The target is the bleomycin resistance protein.

Target sequence: MDEYAVPVLPSRDLDETREFYARLGFEPPVPAFDGYLILRRGTVELHFRYAPETDPFTTASSCYLQVRDADALHRTWAAVGVPTEEATGSRLLPPVGTPYRMREFALVDRSGNLLRIGSPRPDDSSKKPGHADDRADSFPFDRDTVEGGETP

Starting minibinder sequence: GPPLSPEEKRAYIREVQETGARILARGRELLGDDPEGQALIRMFERSVSNYVRYMRNAKNDETFRELLRVARFMLDMFAEQFEELAARKAAERQ

Every structure and every effect on binding described here comes from computation, not from experiment.

Our first mutant is L67Y, in the binder's third helix, where the leucine rests against target V30. The mutation is predicted to leave the complex about as stable as before, so the starting design remains the incumbent, our best so far. The tyrosine keeps V30 and also reaches target P31, but that extra contact apparently adds little.

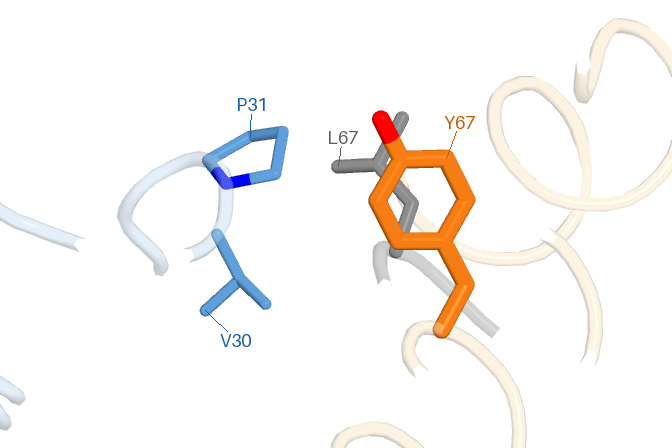
L67Y beside target V30 and P31, with the old side chain gray, the new one orange and target residues blue. The close-ups each come from a single predicted structure, whose polar contacts are dashed; the text follows the consensus of the predictions, so the two can differ.

Next is V70T, on the same helix, where the valine touches target V30, F33 and I38. Introducing it leaves predicted affinity essentially unchanged, and the valine stays. Threonine holds V30 and F33 but loses I38. Its similar size and branching probably explain why it is tolerated among hydrophobic neighbors.

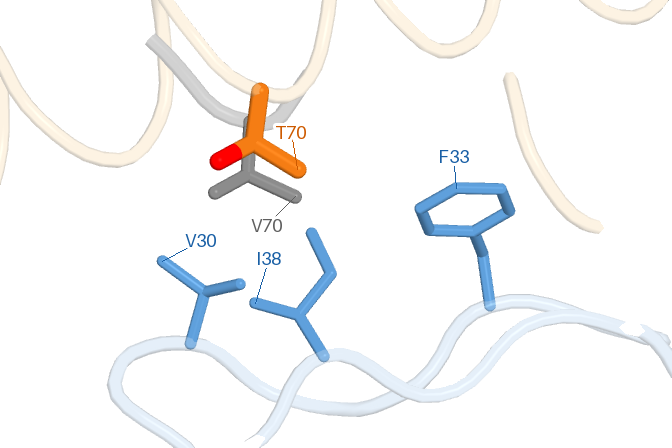
V70T with target V30, F33 and I38.

In the second helix, S47L replaces a serine that hydrogen-bonds to the backbone of target D34. This mutant is predicted to bind less well than the incumbent and is dropped. It has no reliable modelled position on the target, so we can only infer that leucine, which cannot make that bond, suits this polar spot poorly.

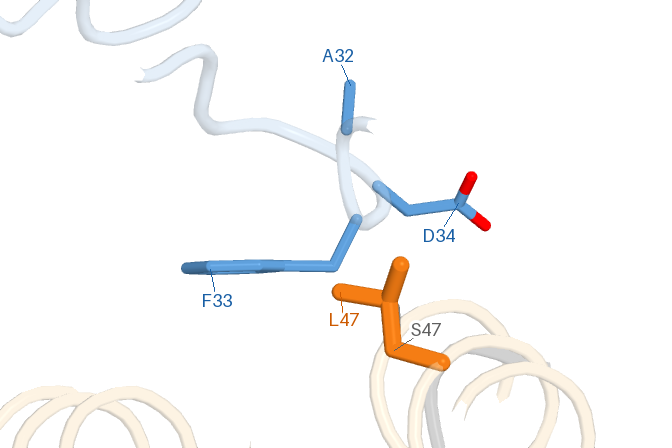
S47L laid onto the earlier design's pose, with target A32, F33 and D34.

One turn along, Y51M changes a tyrosine that hydrogen-bonds to the backbone of target P31 and leans on target F33. Predicted binding is reduced, so the tyrosine stays. The new contacts are uncertain, but methionine has neither a hydroxyl nor an aromatic ring, and both may matter against this loop.

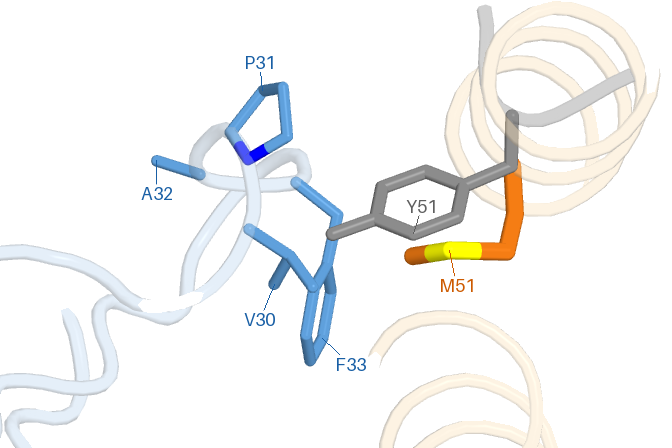
Y51M with target V30, P31, A32 and F33.

Back in the third helix, F73Y adds a hydroxyl to a ring that contacts target F33, Y36 and H47. The modelled complex is about as stable as before, and the incumbent stands. The tyrosine retains only H47. Binder R69 gains a salt bridge to target E45, while binder S47 loses its bond to target D34 and binder E66 loses contact with target V30. These changes may roughly cancel.

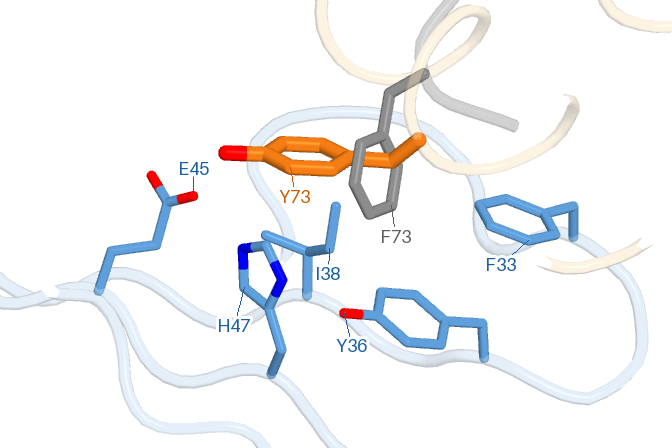
F73Y with target F33, Y36, I38, E45 and H47.

F73I takes that same phenylalanine, against target F33, Y36 and H47, to a branched aliphatic side chain. Introducing it greatly increases predicted affinity, and this mutant becomes the incumbent. Isoleucine nestles against target Y36 and I38. Again binder R69 gains the bridge to target E45 and binder S47 loses its backbone bond. Since F73Y shares those shifts without benefit, the likelier explanation is that isoleucine fits this target strand better than a ring does.

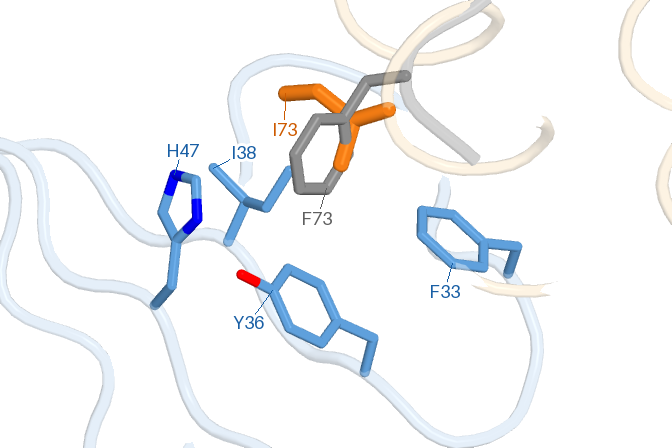
F73I with target F33, Y36, I38 and H47.

G20A lies in the first helix, at a glycine with no lasting contact with the target. Carrying it, the binder is predicted to match the incumbent, so glycine is retained. Alanine generally favors helices, but it does not engage the target here either.

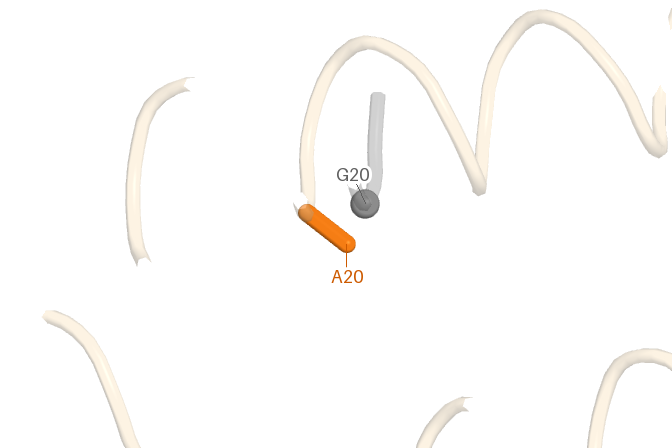
G20A, with no target residue near enough to draw.

Now consider R69N+I73V. Binder R69 pairs with target E45 while sitting near the like charge of target R40, and binder I73 touches target Y36 and I38. Computed binding falls sharply, and the pair is discarded. The mutant cannot be placed with confidence. Losing the salt bridge, shrinking the hydrophobic contact, or both could be responsible.

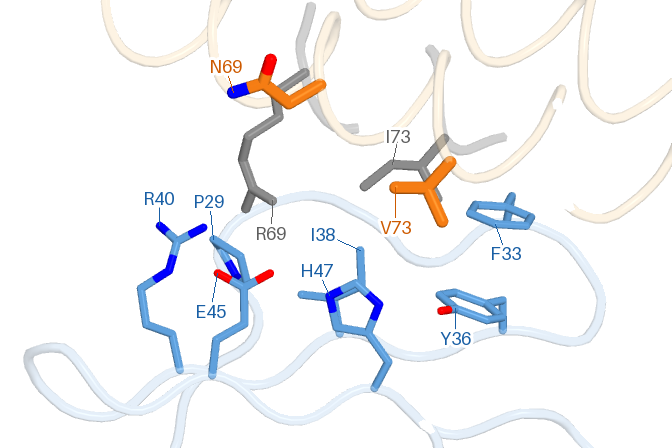
R69N+I73V with target residues including Y36, I38, R40 and E45.

S47N+V70T changes a serine that now only grazes target F33 and D34, along with the valine against target V30, F33 and I38. The pair stabilizes the predicted complex and joins F73I in the incumbent. Asparagine contacts F33 and D34, hydrogen-bonding to both the backbone and the side chain of D34, while threonine keeps V30 and F33. Binder Y51 gains target A32, and binder I73 trades target I38 for F33. V70T alone makes little difference in the starting design, which points to the asparagine, although S47N is not tested by itself.

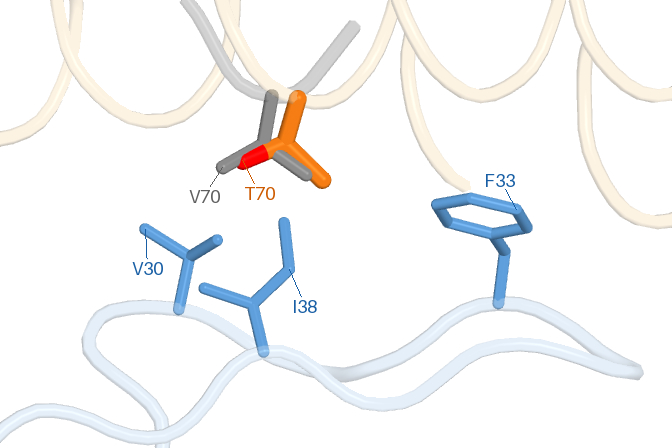
V70T with target V30, F33 and I38.

Y51T replaces a tyrosine that now hydrogen-bonds to the target backbone at P31 and F33 and lies against A32 and F33. Introducing it lowers predicted affinity, and the incumbent stays. Threonine makes no persistent contact, and binder N47 loses its bond to the side chain of target D34. A hydroxyl on so short a residue presumably cannot reach the loop.

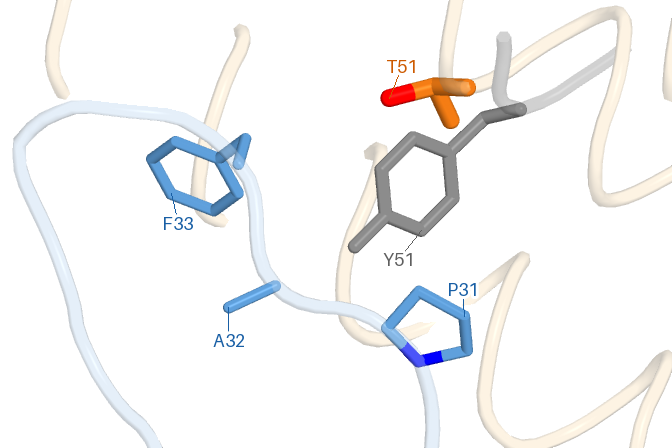
Y51T with target P31, A32 and F33.

Further along the second helix, Y54R changes a tyrosine resting on target P31. This binder is predicted to be severely impaired relative to the incumbent and is set aside. Arginine still touches P31, but binder Y51 loses its bond to that proline's backbone and its contact with target A32, while binder T70 shifts from target F33 to I38. Aromatic rings pack well on proline, and this one may hold the loop in register for its neighbors.

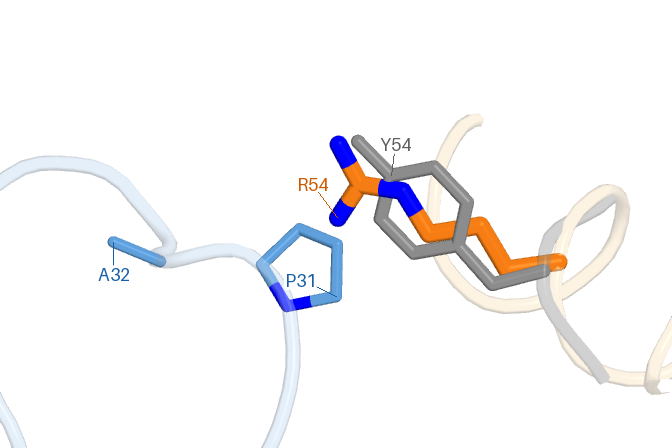
Y54R with target P31 and A32.

E66R+E80R reverses two charges on the third helix. Binder E66 touches target P29 and V30 and forms a salt bridge with target R40, while binder E80 just brushes target R49. Predicted binding drops steeply, and both glutamates stay. No dependable pose emerges. Each new arginine would face a target arginine, so repulsion is plausible, though we cannot divide the effect between them.

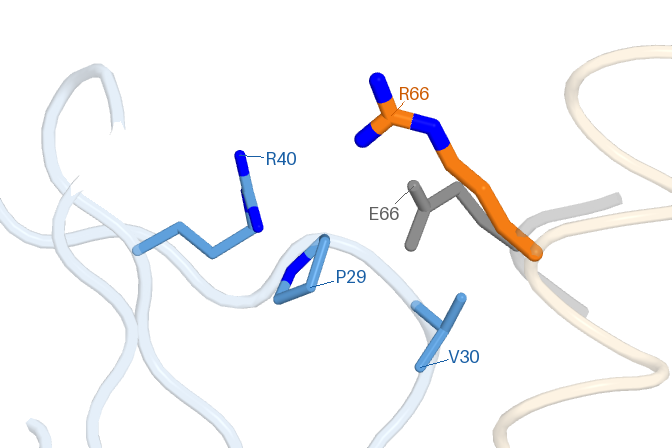
E66R with target P29, V30 and R40.

In N47D+R69E, the outgoing asparagine touches target F33 and bonds to target D34, and the outgoing arginine sits near target R40 while pairing with target E45. The mutations strongly destabilize the modelled complex and are not kept. The binding geometry is unresolved, but the new carboxylates would lie near acidic D34 and E45. Any relief of repulsion from R40 seems insufficient to compensate.

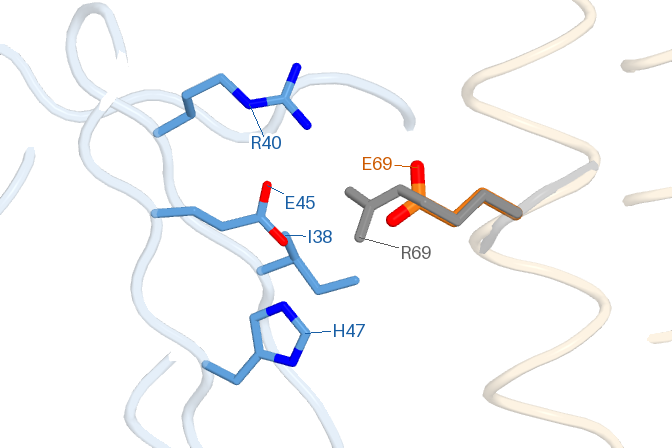
R69E laid onto the earlier design's pose, with target I38, R40, E45 and H47.

N47V+E80S changes that same asparagine, at target F33 and D34, and the glutamate at the fringe of target R49. Introducing the pair greatly decreases expected affinity, so the incumbent holds. There is no trustworthy pose to inspect. Valine cannot make the asparagine's hydrogen bonds, which echoes S47L, but removing the glutamate may also contribute.

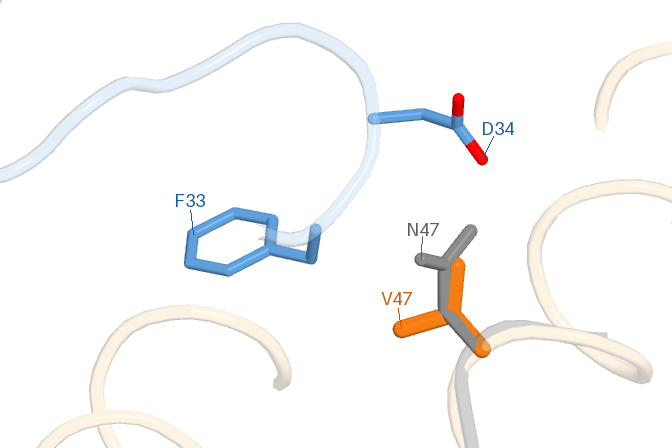
N47V laid onto the earlier design's pose, with target F33 and D34.

Y51I, in the second helix, replaces the tyrosine that bonds to the target backbone at P31 and F33 and touches A32 and F33. Predicted binding is greatly reduced, and the incumbent stands. Isoleucine makes no lasting contact, binder N47 loses its bond to the side chain of target D34, and binder I73 and M77 both lose target F33. The tyrosine appears to support the surrounding contacts as well as its own.

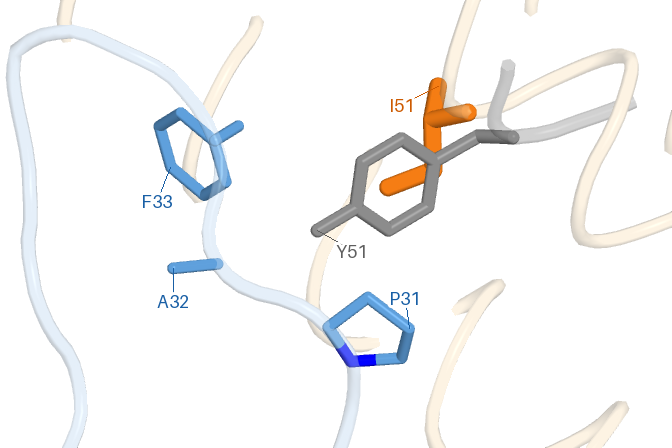
Y51I with target P31, A32 and F33.

M77F, in the third helix, replaces a methionine lying against target F33 and Y36. Carrying it, the binder is predicted to bind better than the incumbent and takes its place. Phenylalanine keeps both contacts and adds target G35 and R49. Its broad ring probably covers this aromatic patch more fully.

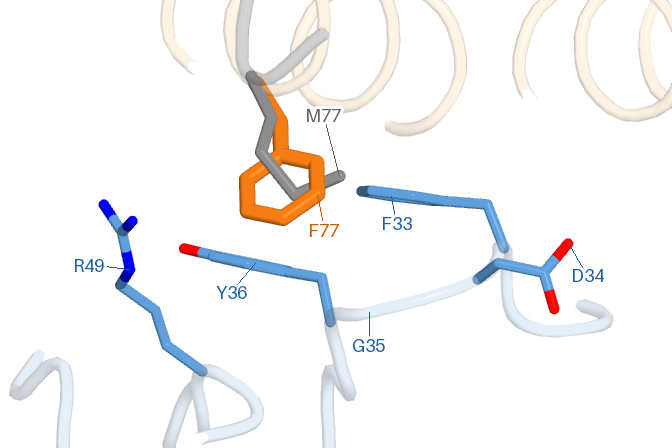
M77F with target F33, D34, G35, Y36 and R49.

That makes S47N+V70T+F73I+M77F the best design overall, with a confidently modelled interface and far better predicted binding than the start.

Final sequence: GPPLSPEEKRAYIREVQETGARILARGRELLGDDPEGQALIRMFERNVSNYVRYMRNAKNDETFRELLRTARIMLDFFAEQFEELAARKAAERQ

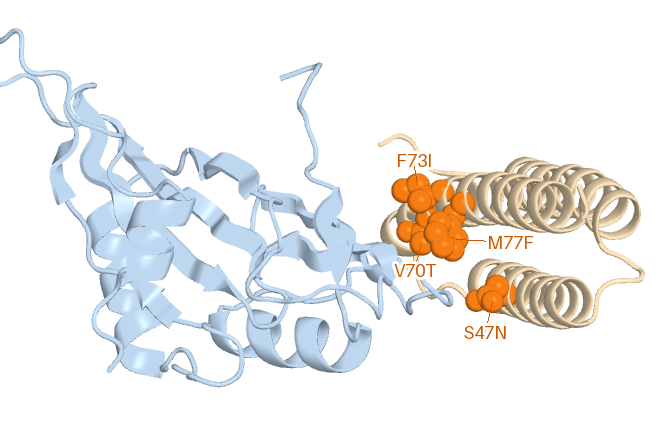
The whole final complex, with the target pale blue, the binder pale orange and side chains that differ from the start as orange spheres.

So what does this target want? The predictions favor a binder whose second and third helices grip the target loop from P29 to G35, especially F33, and the strands beside it. On the second helix, they favor a neutral hydrogen-bonding asparagine at 47 for target D34, a tyrosine at 51 to reach the loop's backbone, and a tyrosine at 54 against target P31. On the third, they favor isoleucine at 73 and phenylalanine at 77, with some latitude at 67 and 70. They also favor complementary charges: in the final model, binder E66 pairs with target R40, binder R69 with target E45, binder R46 with target D34, and binder E80 and E84 with target R49. They argue against aliphatic residues at 47, against replacing either of those tyrosines, and, on the evidence of double mutants, against turning charge pairs into like-charge encounters.